The target is amicyanin from Variovorax, a member of a family of small copper proteins that carry electrons.

Target sequence: MNRVSFGGASPRARALRGVVLGTLATFVSLAAHAASVATVDINKFMFMPMEITVAPGTTVRWINHDETPHTVISRDKTKLFVSKAMDTDDKFEFVFAKEGDYTYVCSVHPFMTGVVHVRKQ

Starting nanobody: QVQLVESGGGPVEAGGSLRLSCAASGRTSDILVLAWFRQAPGKEREFLSVLIPIINEASIADSVKGRFTMSRDPAKITVYLQMNGLKPEDTAVYYCAANRGSLARGVDAPEQYNDWGQGTQVTVSS

Here is the predicted structure of the unmutated complex.
Amino acid sequence: MNRVSFGGASPRARALRGVVLGTLATFVSLAAHAASVATVDINKFMFMPMEITVAPGTTVRWINHDETPHTVISRDKTKLFVSKAMDTDDKFEFVFAKEGDYTYVCSVHPFMTGVVHVRKQ
Amino acid sequence: QVQLVESGGGPVEAGGSLRLSCAASGRTSDILVLAWFRQAPGKEREFLSVLIPIINEASIADSVKGRFTMSRDPAKITVYLQMNGLKPEDTAVYYCAANRGSLARGVDAPEQYNDWGQGTQVTVSS
Repeated sequence: MNRVSFGGASPRARALRGVVLGTLATFVSLAAHAASVATVDINKFMFMPMEITVAPGTTVRWINHDETPHTVISRDKTKLFVSKAMDTDDKFEFVFAKEGDYTYVCSVHPFMTGVVHVRKQ
Repeated sequence: QVQLVESGGGPVEAGGSLRLSCAASGRTSDILVLAWFRQAPGKEREFLSVLIPIINEASIADSVKGRFTMSRDPAKITVYLQMNGLKPEDTAVYYCAANRGSLARGVDAPEQYNDWGQGTQVTVSS
């Protein structure tokens, strides 16, 4: 009869639980207000959507999906933003801090127009 | 690189007028916008105006609207700042600046301008 040896109470050396006077790193979850990002797709010689409304502080991101280069150039009275030529898959971003209506165009295709409305709420 | 040279500054009496010029040279085809800034002693650079050549449109800062006008020579990359009704508080060094990349943080942010002229002094006596 072969004995099953589940023997050996190895001494369970429990590591003493040191009381860690830890600085509780209070993860103050500042619910960081995730910065808003709104996307405008440039496709088929159009800004899609052509009109958007965003809150102040929103980042608007343009992405060119066309093979033809396009631009995003402010035509409102403030002239706030100017992109370089955007090749396929290029992105341009602008943070809209102030309320207002911001018209823009593609300088290569002036019939391509869009508007960003910046409004509280 | 783009080189910018301002001219047309100098002393002027209050109520007077000056026209500043900025001549651009070098890789001028890379220029997206041209701007005027000014810096009074002990102050940060103040945005005055911007011109976007490809759409031939300009904007003027509210602080000088109605007195200052920005324009360009259509035959070359030369821009002008026409300053009318000058006041002692307009005393500053006036700078021309150019951006050659996208303007993603607003046309009024000096740190977005790649090229700067050496400046021209405007001194308005009372």

The site is a loop-rich stretch of the target from Ile73 to Lys84, together with Ser107 and the strand from Phe92 to Phe94. Numbering is sequential along each chain, without an antibody scheme. All structures and binding effects here are computed, not measured. Each step mutates the template, the best nanobody so far.

Does changing arginine 100 to serine raise, lower or preserve predicted binding? It is predicted to preserve it, and the template stays. In CDR3, the arginine only grazes target Lys84 and the serine makes no lasting contact, so there seems little to lose.

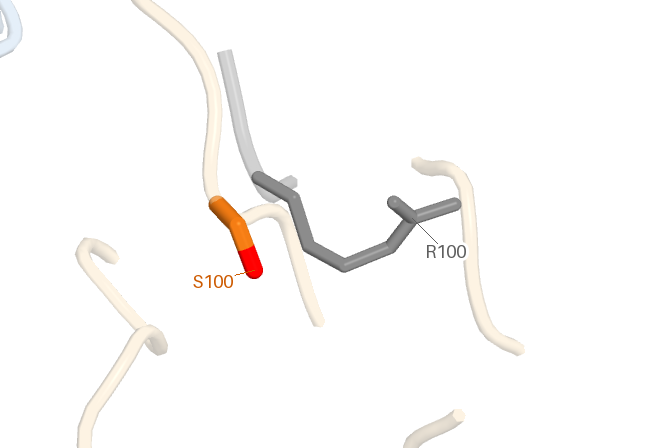
Arginine 100 to serine, old side chain gray and new orange, with no target residue (blue in these close-ups) near enough to draw. Throughout, dashed lines are the polar contacts of just the one model drawn; the discussion ignores those that don't recur across predictions.

Relative to the template, would leucine 103 to glutamine with glycine 106 to phenylalanine be expected to raise or lower binding? The prediction is a sharp drop, with no reliable pose found. Leu103 in CDR3 rests on target Val82 and shares a backbone hydrogen bond with it, while Gly106 skims target Leu80 and Phe94. A polar group against valine or a ring replacing glycine could each be responsible.

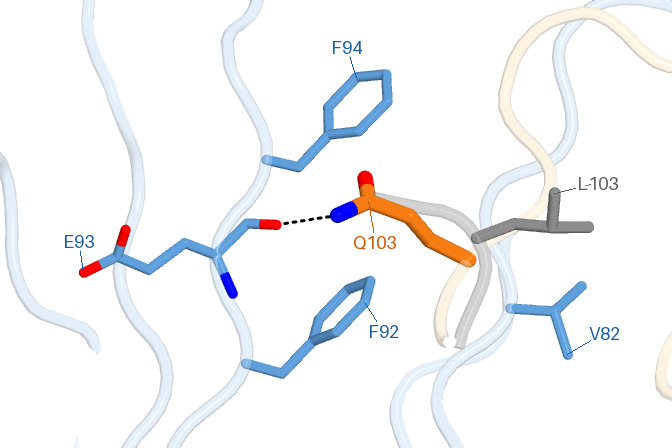
Leucine 103 to glutamine, with target Val82, Phe92, Glu93 and Phe94.

What would you expect from serine 59 to methionine with valine 107 to isoleucine? Binding is predicted to be much weaker, and the complex cannot be modelled with confidence. Ser59 in CDR2 hydrogen-bonds to the backbone of target Lys77 and touches Lys79. Val107 in CDR3 lies against target Lys79 and Leu80, pairing backbones with the latter. Both replacements are larger, and either may crowd this loop.

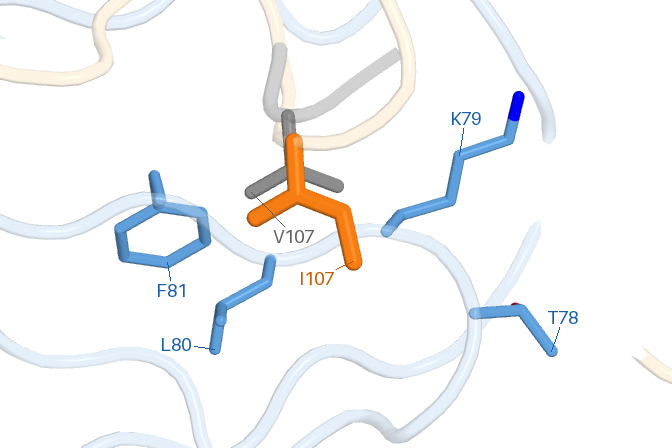
Valine 107 to isoleucine, with target Thr78, Lys79, Leu80 and Phe81.

Is it true that serine 59 to glycine strengthens modelled binding? No, predicted binding is essentially unchanged, and the template stays. Glycine gives up the hydrogen bond to target Lys77 and only brushes Lys77 and Lys79. That bond appears dispensable, so its loss alone is unlikely to explain the preceding step.

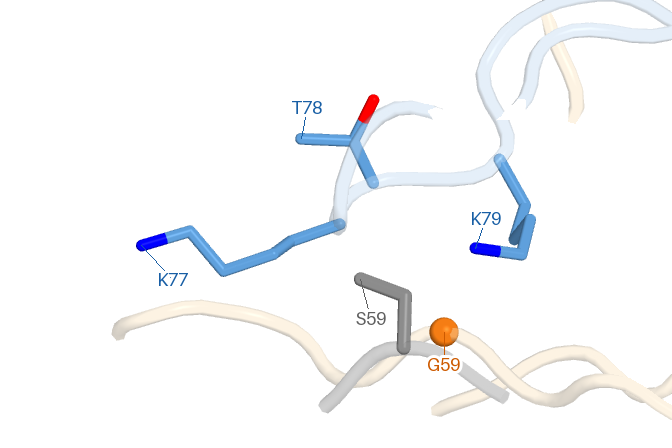
Serine 59 to glycine, with target Lys77, Thr78 and Lys79.

Would arginine 100 to alanine with glycine 106 to lysine impair recognition? Yes, severely in the prediction, which yields no dependable pose. Both original residues make only glancing contacts. Since position 100 tolerates serine, suspicion falls on the long, charged lysine beside the target's hydrophobic Leu80 and Phe94.

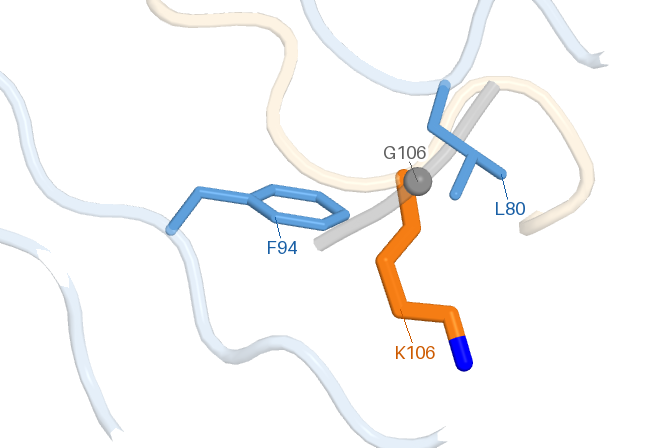
Glycine 106 to lysine, laid onto the template's pose, with target Leu80 and Phe94.

How do serine 102 to glycine and leucine 103 to glutamate together affect complex formation? It is predicted to be strongly disfavoured, with no credible pose. Ser102 in CDR3 touches target Ser83 and Phe92 and hydrogen-bonds to the Lys84 backbone. Glycine removes that side chain, while glutamate would put a charge against target Val82. Either could be costly.

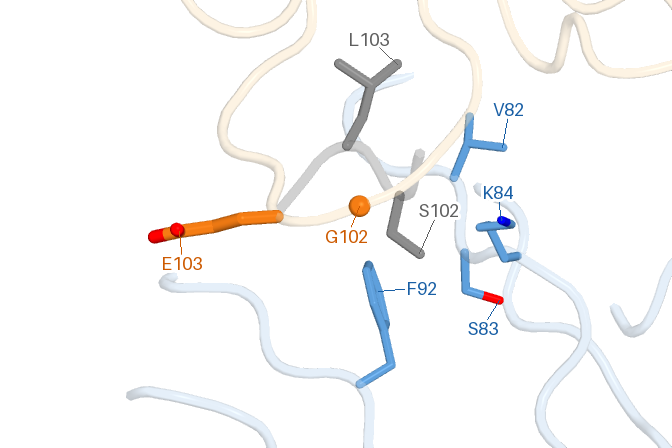
Serine 102 to glycine and leucine 103 to glutamate, laid onto the template's pose, with target Val82, Ser83, Lys84 and Phe92.

Does glycine 106 to asparagine raise, lower or preserve computed binding? It is predicted to lower it greatly, leaving no trustworthy pose. This lone mutation shows that Gly106 matters despite its faint contacts. There may be no room for a side chain near target Leu80 and Phe94, or CDR3 may need a backbone bend that favours glycine. Either reason also fits the phenylalanine and lysine variants.

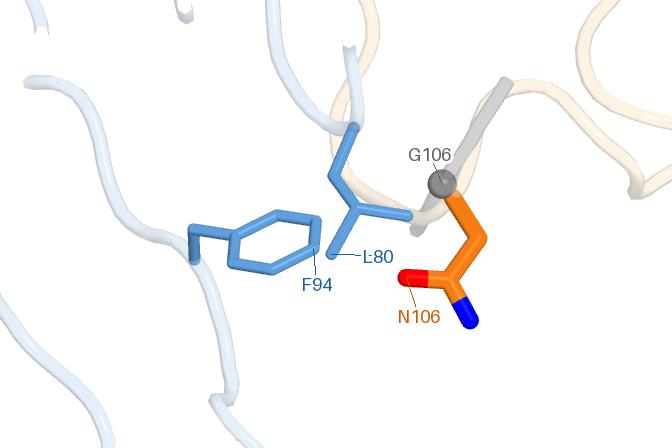
Glycine 106 to asparagine, laid onto the template's pose, with target Leu80 and Phe94.

Compared with the template, would isoleucine 55 to histidine be expected to raise or lower binding? It is predicted to lower it a great deal, and no convincing pose emerges. Ile55 in CDR2 meets target Ile73, one hydrophobic side chain against another. A flat, polar ring probably fits that surface poorly.

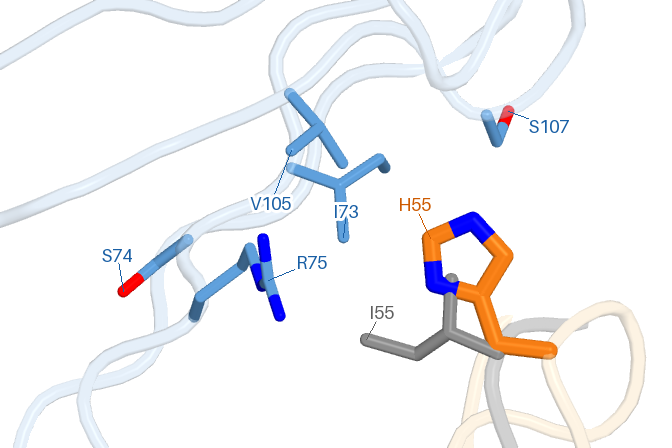
Isoleucine 55 to histidine, with target Ile73, Ser74, Arg75 and Ser107.

What would you expect isoleucine 54 to tyrosine to do? It is predicted to weaken binding. Ile54 in CDR2 sits against target Ser107, whereas tyrosine hydrogen-bonds to the backbone of target Ser83. The binder gains contacts with target Ser83 and Thr78, but its Ile52 loses target Ile73. The new contacts apparently do not repay the lost packing.

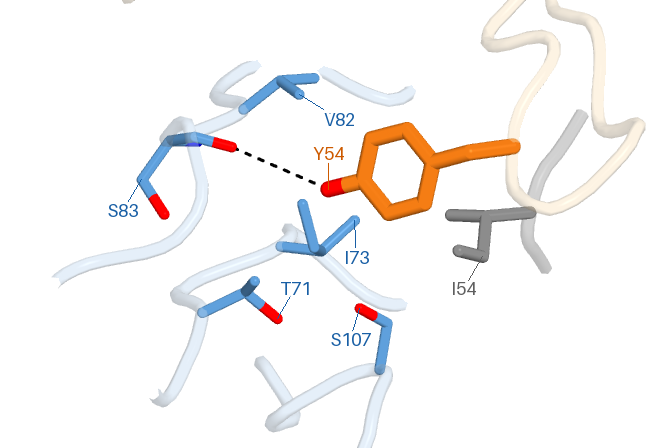
Isoleucine 54 to tyrosine, with target Ile73, Val82, Ser83 and Ser107.

True or false: do serine 102 to asparagine and leucine 103 to isoleucine together strengthen modelled binding? True, predicted binding improves, and this becomes the template. Asn102 keeps the hydrogen bond to target Lys84 and the contacts with Ser83 and Phe92. Ile103 keeps both the packing and the backbone bond with target Val82. Each preserves its position's chemistry, but unchanged contacts cannot explain the gain or say which mutation provides it.

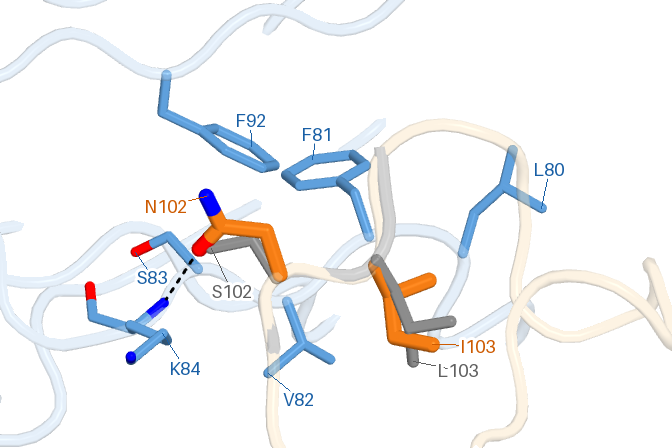
Serine 102 to asparagine and leucine 103 to isoleucine, with target Val82, Ser83, Lys84 and Phe92.

Would isoleucine 55 to valine impair recognition? Yes, it is predicted to suffer. Valine still touches target Ile73 and adds Ser107, but binder Leu32 loses target Lys84. Taken with the histidine result, this suggests that position 55 needs isoleucine's size and shape as well as its hydrophobicity.

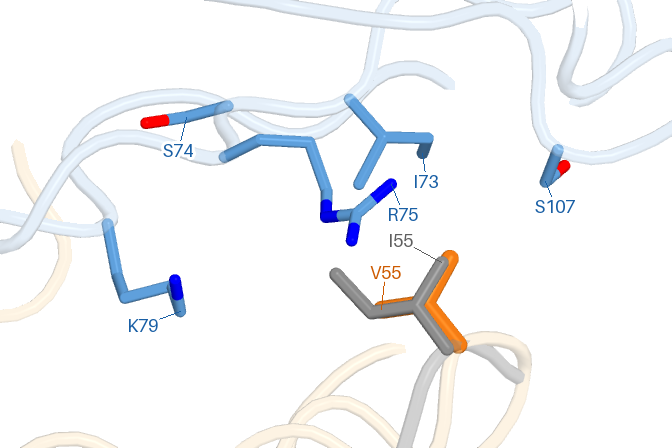
Isoleucine 55 to valine, with target Ile73, Arg75, Lys79 and Ser107.

How does complex formation respond to leucine 32 to glutamate with asparagine 102 to tryptophan? It is predicted to be heavily disfavoured, and the pose becomes uncertain. Leu32 in CDR1 covers target Val82 and Lys84, and glutamate might suit the lysine but hardly the valine. Tryptophan puts a large ring where Asn102 hydrogen-bonds to the target backbone. Either mutation may be at fault.

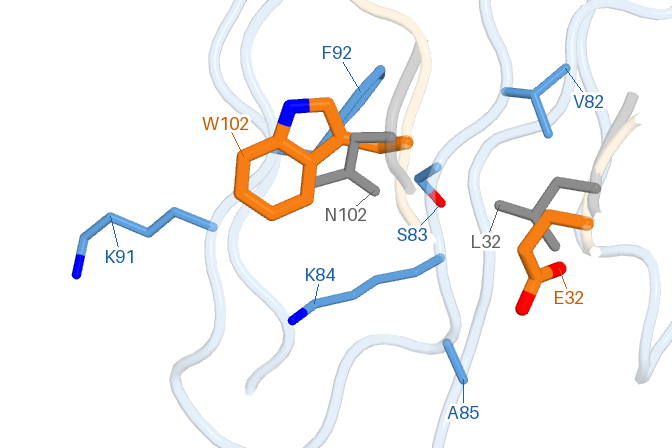
Leucine 32 to glutamate and asparagine 102 to tryptophan, with target Val82, Ser83, Lys84 and Phe92.

Does arginine 100 to serine with asparagine 114 to aspartate raise, lower or preserve predicted binding? It is predicted to raise it, and both mutations join the template. The contacts offer no explanation: position 100 grazes target Lys84 before and after, and position 114 in CDR3 makes no stable contact either way. A more negative binder may suit this lysine-rich site, although Ser100 alone makes little difference on the starting design.

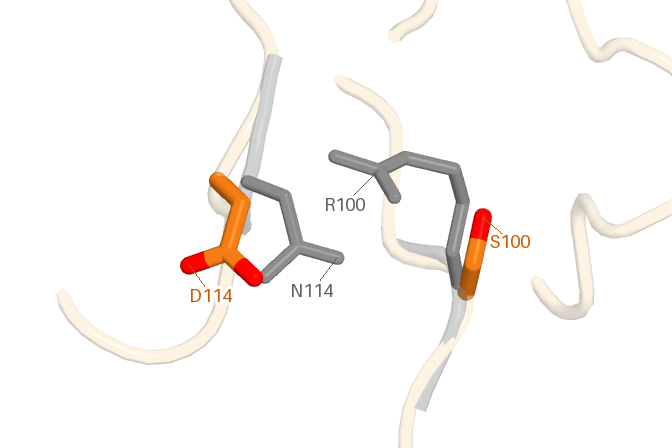
Arginine 100 to serine and asparagine 114 to aspartate, with no target residue near enough to draw.

Relative to the template, would isoleucine 103 to proline be expected to raise or lower binding? The prediction is a steep fall. Proline has no backbone NH to donate, and the hydrogen bond with target Val82 disappears, leaving faint contacts with Val82 and Phe92. The pose shifts, with binder Leu32 losing target Val82 and binder Val107 losing target Lys79. Position 103 thus appears to anchor more than its own patch.

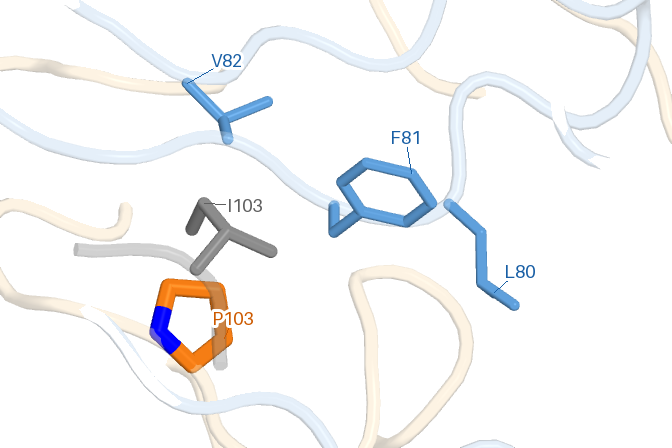
Isoleucine 103 to proline, with target Leu80, Phe81 and Val82.

What would you expect from isoleucine 52 to valine with asparagine 99 to arginine? Predicted binding is far weaker. Ile52 in CDR2 spans target Ile73, Lys79 and Val82, while the shorter valine reaches only Val82. Position 99 in CDR3 has no lasting target contact as either asparagine or arginine. Lost packing is a plausible cause, though the added positive charge may contribute.

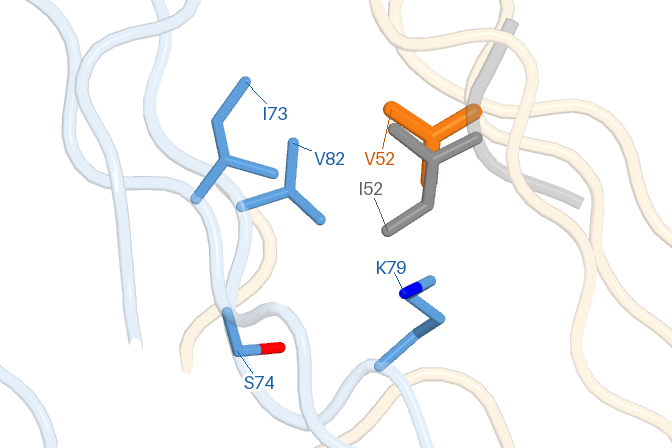
Isoleucine 52 to valine, with target Ile73, Ser74, Lys79 and Val82.

Is it true that alanine 104 to aspartate strengthens computed binding? Yes, predicted binding improves, and the template takes up this mutation. Ala104 in CDR3 merely skims target Phe92, Glu93 and Phe94, whereas aspartate settles against Phe92. Binder Glu57 also adds packing to its salt bridge with target Arg75. Aspartate forms no salt bridge itself, so closer fit or overall charge may account for the gain.

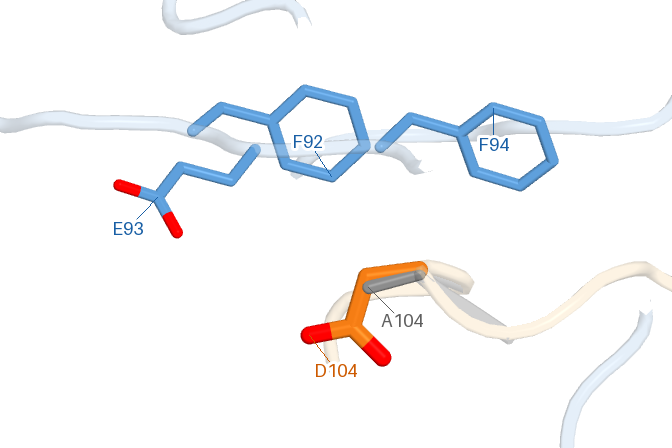
Alanine 104 to aspartate, with target Phe92, Glu93 and Phe94.

Would isoleucine 54 to valine with asparagine 102 to arginine impair recognition? Yes, it is predicted to deteriorate badly. Val54 still touches target Ser107, and binder Ile103 gains target Phe81. Arg102 keeps target Phe92 but loses the hydrogen bond to the Lys84 backbone and brings positive charge near that lysine. This makes arginine the likelier cause, though the two mutations are not separated.

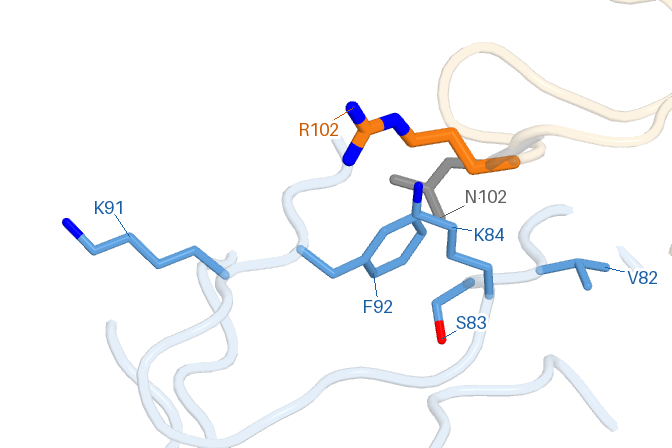
Asparagine 102 to arginine, with target Val82, Ser83, Lys84 and Phe92.

The best design carries serine 102 to asparagine, leucine 103 to isoleucine, arginine 100 to serine, asparagine 114 to aspartate and alanine 104 to aspartate. It is predicted to bind far better than the start, with a confidently modelled interface.

Final nanobody: QVQLVESGGGPVEAGGSLRLSCAASGRTSDILVLAWFRQAPGKEREFLSVLIPIINEASIADSVKGRFTMSRDPAKITVYLQMNGLKPEDTAVYYCAANSGNIDRGVDAPEQYDDWGQGTQVTVSS

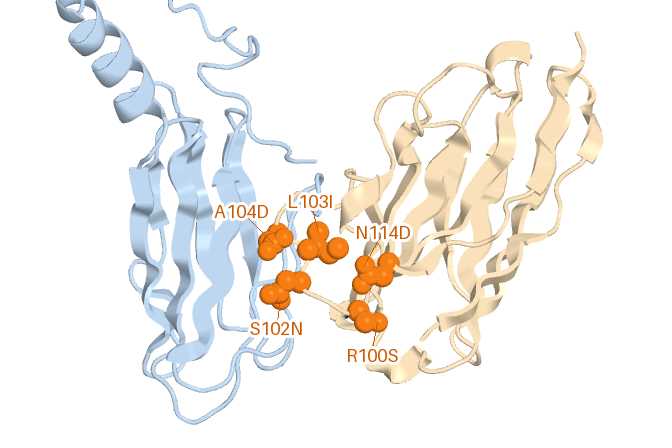
The whole final complex, target pale blue and binder pale orange, with side chains that differ from the start as orange spheres.

What does this target want from a binder? The predictions favour aliphatic side chains around target Val82 and Ile73, supplied by binder Leu32, Val33, Ile52, Ile55 and Ile103, with Ile54 against target Ser107. They favour a CDR3 whose positions 103 and 107 pair backbones with target Val82 and Leu80, with glycine at 106. A compact polar residue at 102 bonds to the target Lys84 backbone, and aspartate at 104 meets target Phe92. Binder Glu57, never varied, forms salt bridges with target Arg75 and Lys79, while positions 59 and 100 tolerate smaller residues.

The predictions argue against replacing Gly106, putting proline at 103, shortening Ile55 or placing rings at 54 or 55. Less certainly, since the evidence comes from paired mutations, they discourage polar side chains against target Val82, bulk at 102, shortening Ile52 and added positive charge.